Mutating an antibody Fv against bacterial ferredoxin

The target is a bacterial ferredoxin: MADSQLPLLITVDRSKCCGYTLCAAEGPDVYSIDDAGYAVAPESVPTELEAQACRGAEACPDSAITVRRADAGE

The starting Fv, numbered sequentially along each chain, is: VH: QVQLVQSGAEVKKPGASVKVSCKASGYTFTKTTINWVRQAPGQGLEWMGWILPKYGITNYAQKVQGRVTMTADTSTSTAYMDLRSLRSDDTAVYYCARGDIYSPTGTIDVWGQGTTVTVSS VL: DIVMTQTPLSLSVTPGQPASISCKSSQSLVPSDDNTGLYWYLQKPGQPPQLLIYKASNRFSGVPDRFSGSGSGTDFTLKISRVEAEDVGIYYCMQRWPRGTTFGQGTKVEIK

In silico complex, binder last:
Amino acid sequence: MADSQLPLLITVDRSKCCGYTLCAAEGPDVYSIDDAGYAVAPESVPTELEAQACRGAEACPDSAITVRRADAGE
Amino acid sequence: QVQLVQSGAEVKKPGASVKVSCKASGYTFTKTTINWVRQAPGQGLEWMGWILPKYGITNYAQKVQGRVTMTADTSTSTAYMDLRSLRSDDTAVYYCARGDIYSPTGTIDVWGQGTTVTVSS
Amino acid sequence: DIVMTQTPLSLSVTPGQPASISCKSSQSLVPSDDNTGLYWYLQKPGQPPQLLIYKASNRFSGVPDRFSGSGSGTDFTLKISRVEAEDVGIYYCMQRWPRGTTFGQGTKVEIK
């Protein structure tokens, strides 16, 4: 089965993040917490981590994490 | 009705430990934090930390780091705060408080009745 | 830690008159327009604290409209347009920083 989907892109809005670390709890292979307490994520994730990326973003009570499918020109 | 009910008053000697319980009811325990806040006699409020009961994740205030352990039992909807190596200046009323993190307030909105801990020689 | 400084520490108010309490943070609390991590609590005599204002300016459910919060950045104010006897107690501002929370030292409001 070929993977025909473009990658998921992750954006963390630090101005919204209150440091509950729920994103790292639900997506431990995607999200980490920096020394100041903010969520950190890679710009994009491989297919096998997409479920974690989405779970981590959905778990964030501050809605600080946006996950979207890349466009063809990205 | 949302309610937090705490264990009863404690009298301890310096060097001992105390464990205060906080039983939650009327809401989904695993979708909130439990904060611990203390108030020494005649003094202001001092935040001690929070726990996320679903994951056991904790965040402690620097002043009590190393002396406090916060735990939760999701099967009984009960949170615990264990404070060790007690000193006379740990004498205070200890509150548990729900952090309603997924609601529009995103903050502490319901408080327990408080537990008086007295540390005296 | 972010230090929260309240002024005044004590107020004596004639019933029906306004009251104003200032809270200043040692660092800016404005991560975004509508998510300022600044809160106000009232502790009435003999009671646990209760939430009044969340996210700087929003009244919590059941809080009378004579209470209002304002401010941004480092400077915040709680106003009571007409103080009533039931408003007696100690008012605290509180901030929520990632991984931490601090309270102001409290402002005692009394009726004279």

All structures and binding outcomes described here come from computation, not from measurement.

What happens with heavy-chain G to N at position 99 and Y to F at position 102, plus light-chain P to R at position 31? Predicted affinity rises, and this design becomes the reference on which further mutations are made and judged. Heavy-chain N99 hydrogen bonds to target Y20, where glycine had no lasting contact. Light-chain R31 still lies against target S15 and adds hydrogen bonds to the S15 and C17 backbone, which proline cannot donate. Heavy-chain F102 keeps target P61 but loses its contact and hydrogen bond with A59, and the heavy-chain G106 backbone releases target Y20. The new bonds plausibly outweigh these losses.

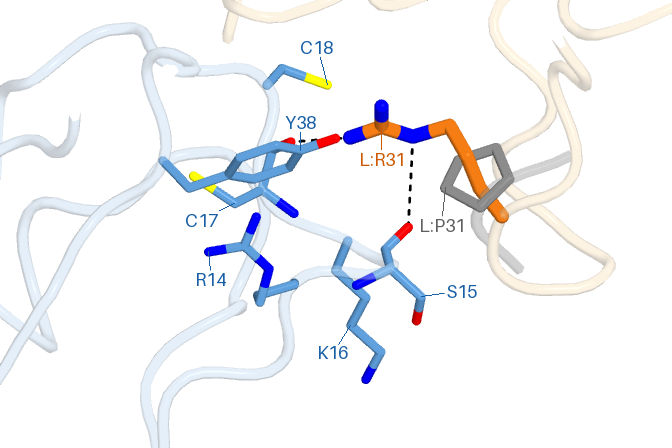
Light-chain P to R at position 31, with the old side chain gray, the new one orange, and target residues including S15 and C17 blue. Throughout, dashed lines are the polar contacts of just the one model drawn; only those that persist from model to model count as bonds in the text.

How does the design fare with heavy-chain G to D at position 106 and light-chain R to K at position 96? The calculation favors the pair, and both are kept. Where glycine only grazed target Y20, heavy-chain D106 rests against it and hydrogen bonds to it, though near the like charge of target D62. Light-chain K96 retains a hydrogen bond to target Y20 but gives up arginine's packing with C18 and Y20. A tyrosine hydroxyl can both donate and accept, so it may suit this acid and amine pairing.

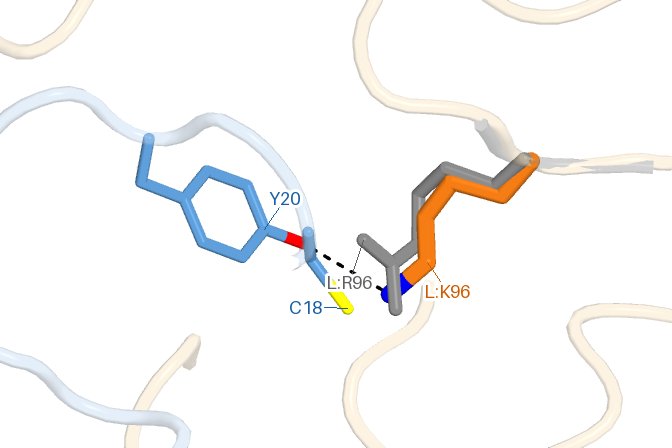
Light-chain R to K at position 96, with target C18 and Y20.

What about heavy-chain K to S at position 31, T to L at position 33, L to I at position 52 and I to L at position 57? The modelled interface improves, giving a new reference. Heavy-chain I52 reaches target Y20 as well as L22, and heavy-chain L57 settles against target T21, L22 and A25, where isoleucine made only glancing contact. Heavy-chain L33 stays on target Y20, while heavy-chain position 31 remains unengaged. Light-chain S32 also gains a backbone hydrogen bond with target S15. A closer hydrophobic fit is a likely explanation, though no mutation is isolated.

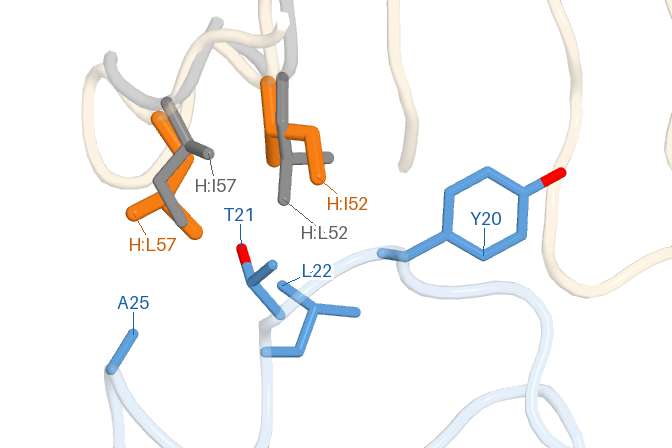
Heavy-chain I to L at position 57 and L to I at position 52, with target Y20, T21, L22 and A25.

What follows from heavy-chain L to F at position 57 and F to L at position 102, with light-chain R to E at position 31? Predicted affinity falls sharply, and the reference stands. The complex cannot be modelled reliably, so the new contacts are unknown. Glutamate cannot donate arginine's hydrogen bonds to the target backbone, and phenylalanine may crowd the patch around target L22.

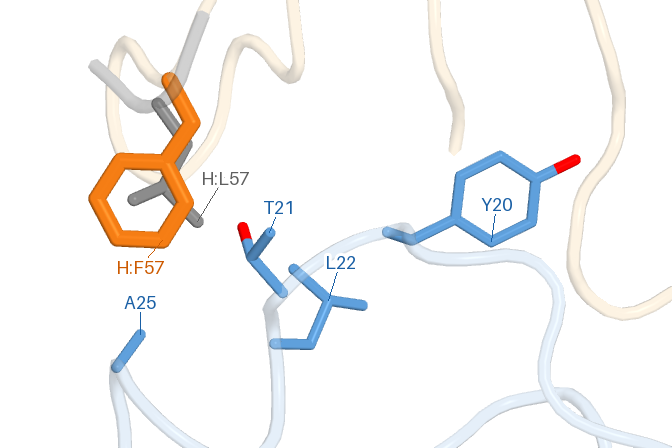
Heavy-chain L to F at position 57, with target T21, L22 and A25.

And heavy-chain L to I at position 57 and D to T at position 106, with light-chain K to L at position 96 and R to N at position 99? The set is strongly disfavored by the calculation and is dropped. No dependable binding geometry emerges. In the reference, heavy-chain D106 and light-chain K96 hydrogen bond to target Y20, and light-chain R99 to the target D35 backbone. Leucine cannot replace the lysine's bond, so disruption of this polar network is one possible cause.

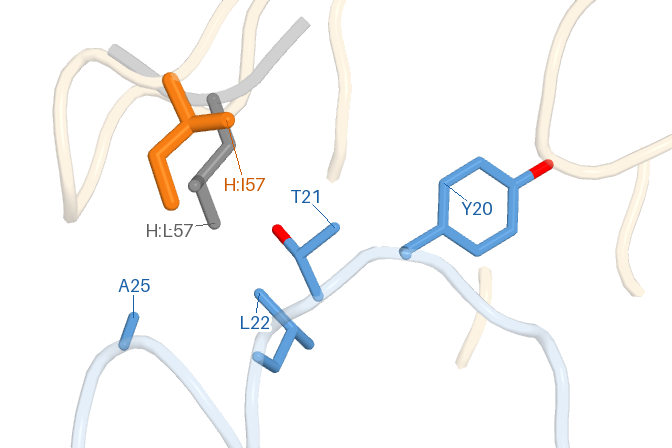
Heavy-chain L to I at position 57, with target T21, L22 and A25.

Where do heavy-chain I to V at position 52, Y to F at position 55 and F to Y at position 102 lead? The modelled interface deteriorates, so the reference is unchanged. The shorter heavy-chain V52 only brushes target Y20 and L22. Heavy-chain F55 keeps its packing but lacks the hydroxyl that bonded to target E26. Heavy-chain Y102 touches target P61 without recovering the bond to A59. The losses seem to go uncompensated.

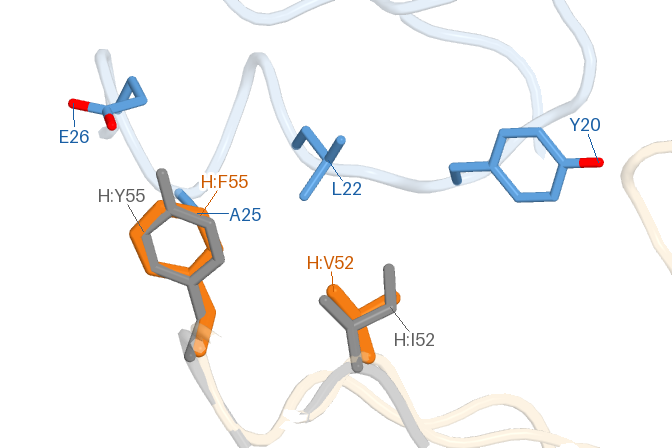
Heavy-chain Y to F at position 55 and I to V at position 52, with target Y20, L22, A25 and E26.

What of heavy-chain I to M at position 52 and D to I at position 106, with light-chain R to Y at position 31? This trial is far inferior by the score and is set aside. The binder's placement is uncertain. Isoleucine cannot make aspartate's hydrogen bond to target Y20, and tyrosine may be unable to match arginine's reach to the target backbone.

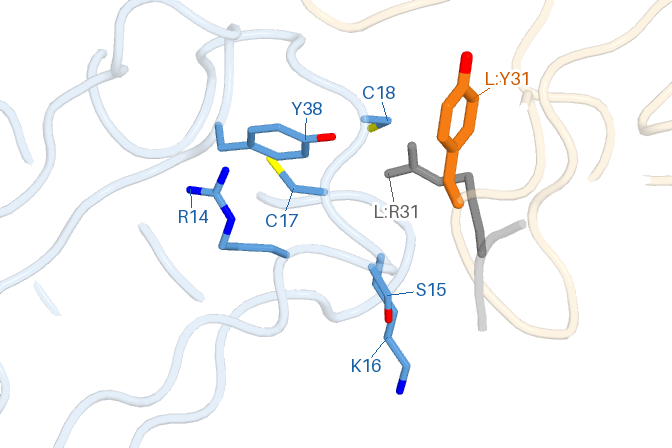
Light-chain R to Y at position 31, with target S15, K16 and C17.

How do heavy-chain D to E at position 106 and light-chain R to I at position 31 compare with the reference? They are computed to be highly unfavorable and are not kept. Without a trustworthy structure, only chemistry offers clues: glutamate keeps the charge but may be too long beside target Y20 and D62, while the isoleucine side chain has no donor for target S15 or C17.

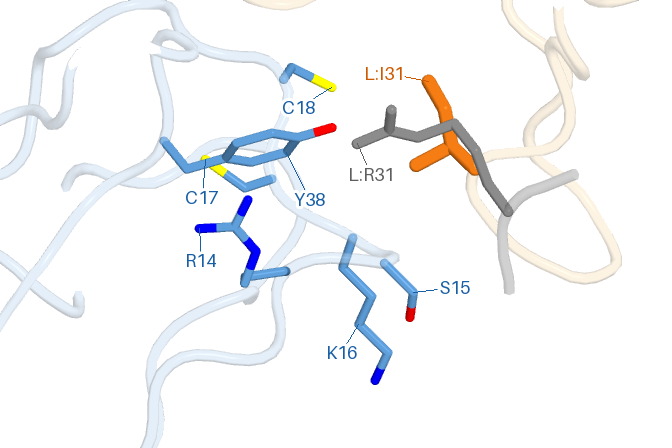
Light-chain R to I at position 31, with target S15, K16 and C17.

What comes of heavy-chain I to L at position 52 with light-chain N to Q at position 35? Predicted affinity falls, and the reference holds. Heavy-chain L52 keeps target L22 but loses Y20, suggesting that the branching of the side chain matters. Light-chain Q35 loses asparagine's faint contact with target K16 and C18. Elsewhere, heavy-chain L57 leaves target L22, and light-chain S32 loses its backbone bond with target S15.

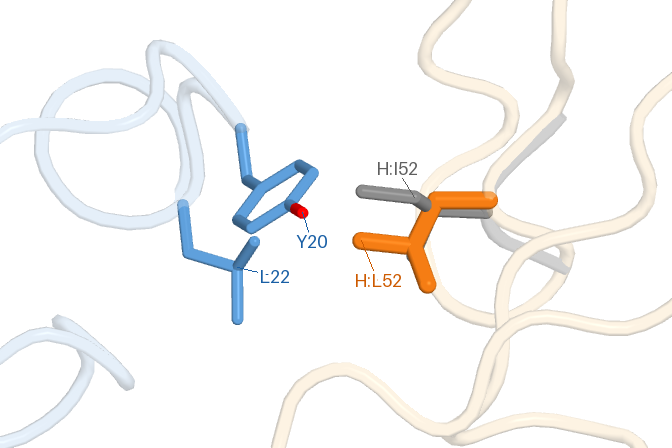
Heavy-chain I to L at position 52, with target Y20 and L22.

What if heavy-chain L to E at position 57 joins light-chain D to L at position 33 and R to N at position 99? The modelled interface deteriorates greatly, and the mutations are discarded. Heavy-chain E57 retains only target A25, probably because a carboxylate suits this largely nonpolar patch poorly. Light-chain N99 touches target A36 in place of arginine's bond to the D35 backbone, and light-chain position 33 has no stable contact either way. Target S15 also loses its packing with light-chain R31 and its backbone bond with light-chain S32.

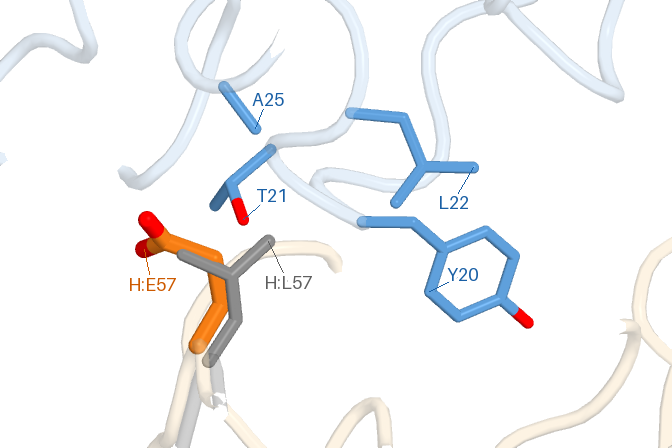
Heavy-chain L to E at position 57, with target T21, L22 and A25.

How about heavy-chain Y to H at position 55 and D to S at position 106, with light-chain S to I at position 32 and P to S at position 98? The calculation strongly disfavors them, leaving the reference in place. The binding arrangement is unresolved, so blame cannot be assigned. The replaced residues hydrogen bonded to target E26, Y20 and S15, and the proline ring lay against target C18, G37 and Y38, a surface serine may cover less well.

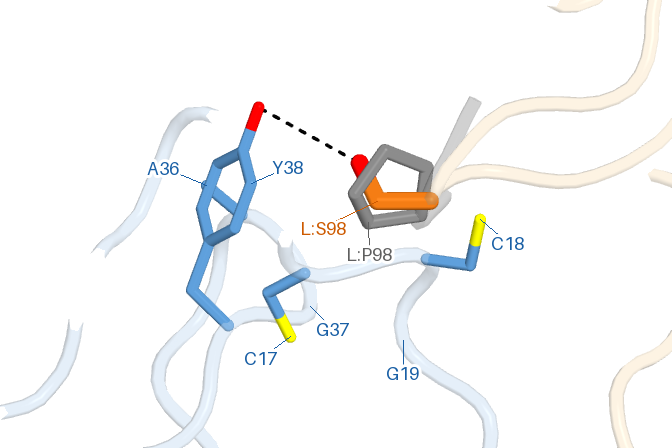
Light-chain P to S at position 98, with target C18, G37 and Y38.

What do heavy-chain W to D at position 50 and D to Q at position 106 do? Predicted affinity falls steeply, and neither is carried forward. Both original residues contact target Y20, and the variant yields no reliable complex. Trading a broad indole for a small acid plausibly strips nonpolar cover from that tyrosine.

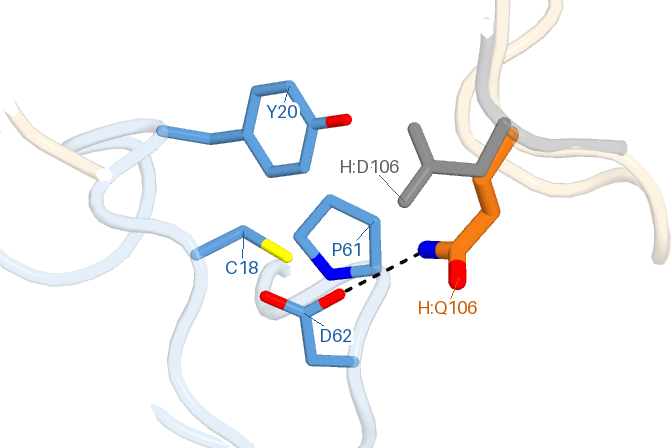
Heavy-chain D to Q at position 106, with target Y20, P61 and D62.

What results from heavy-chain D to G at position 106 and light-chain R to P at position 31, both returns to the starting residue? The design is far inferior by the score, and the reference stays. Heavy-chain G106 scarcely reaches target Y20, and light-chain P31 touches target S15 without the hydrogen bonds to S15 and C17. Heavy-chain L57 also loses target L22, and light-chain S32 its backbone bond with target S15. This supports the value of the aspartate and arginine together, without separating them.

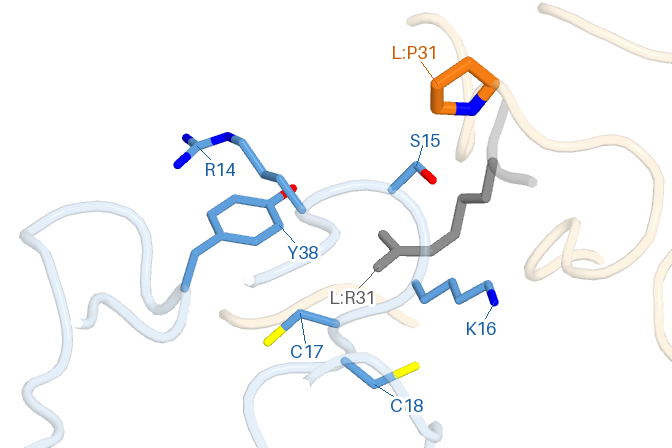
Light-chain R to P at position 31, with target S15, K16 and C17.

And heavy-chain L to I at position 57, N to H at position 99 and I to P at position 101, with light-chain R to M at position 99? The combination is computed to be unfavorable and is dropped. Heavy-chain H99 keeps the bond to target Y20 and adds packing, but heavy-chain W50 and I52 lose that tyrosine. Heavy-chain P101 loses target L22, and heavy-chain I57 only skims target T21 and A25. Light-chain M99 trades the target D35 bond for contact with A36, and light-chain R31 no longer rests against target S15. The thinner packing overall may explain the result.

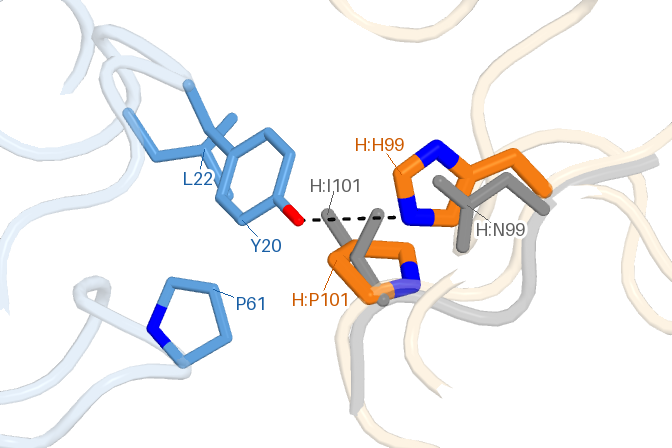
Heavy-chain I to P at position 101 and N to H at position 99, with target Y20, L22 and P61.

What happens with heavy-chain T to F at position 32 and T to I at position 105? Predicted affinity rises, and both enter the reference. Neither position makes lasting contact with the target before or after, so the contacts do not explain the gain.

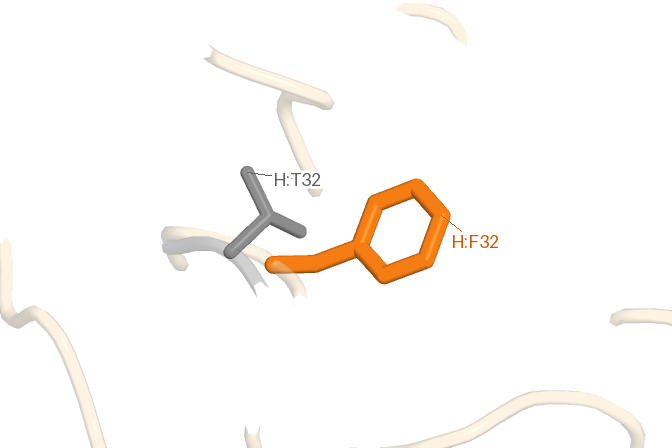
Heavy-chain T to F at position 32, with no target residue near enough to be drawn.

This design is the best overall, far superior to the start by the score and with a confidently modelled interface: VH: QVQLVQSGAEVKKPGASVKVSCKASGYTFTSFLINWVRQAPGQGLEWMGWIIPKYGLTNYAQKVQGRVTMTADTSTSTAYMDLRSLRSDDTAVYYCARNDIFSPIDTIDVWGQGTTVTVSS VL: DIVMTQTPLSLSVTPGQPASISCKSSQSLVRSDDNTGLYWYLQKPGQPPQLLIYKASNRFSGVPDRFSGSGSGTDFTLKISRVEAEDVGIYYCMQKWPRGTTFGQGTKVEIK

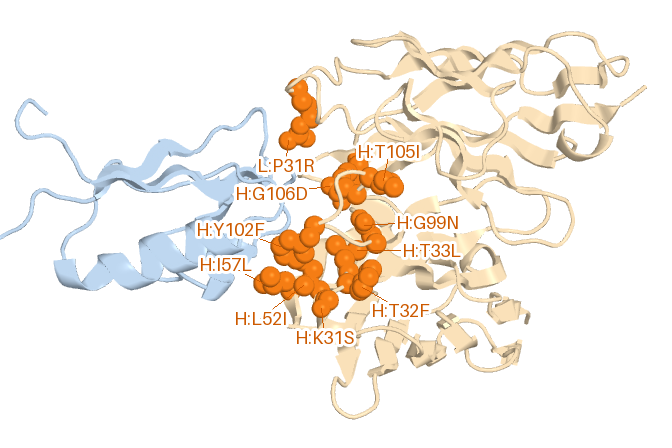
The whole final complex, with the target pale blue, the binder pale orange, and side chains that differ from the start as orange spheres.

So what does this ferredoxin want from a binder? The predictions favor surrounding target Y20 with nonpolar side chains, heavy-chain L33, W50, I52 and I101, and with hydrogen-bond partners, heavy-chain N99 and D106 and light-chain K96. Along the target helix bearing L22, A25 and E26, they favor leucine at heavy-chain position 57 and tyrosine at position 55, whose hydroxyl reaches target E26. Heavy-chain F102 covers target L22 and P61. In the light chain, they favor R31 and S32 bonding to the target backbone around S15, and P98 lying against target C18, G37 and Y38.

The predictions disfavor designs that replace heavy-chain D106 or light-chain R31, put an acid at heavy-chain position 50 or 57, or reshape heavy-chain I52 or L57, even to an isomer. Because the mutations were always tried in combination, these preferences at single positions remain inferences.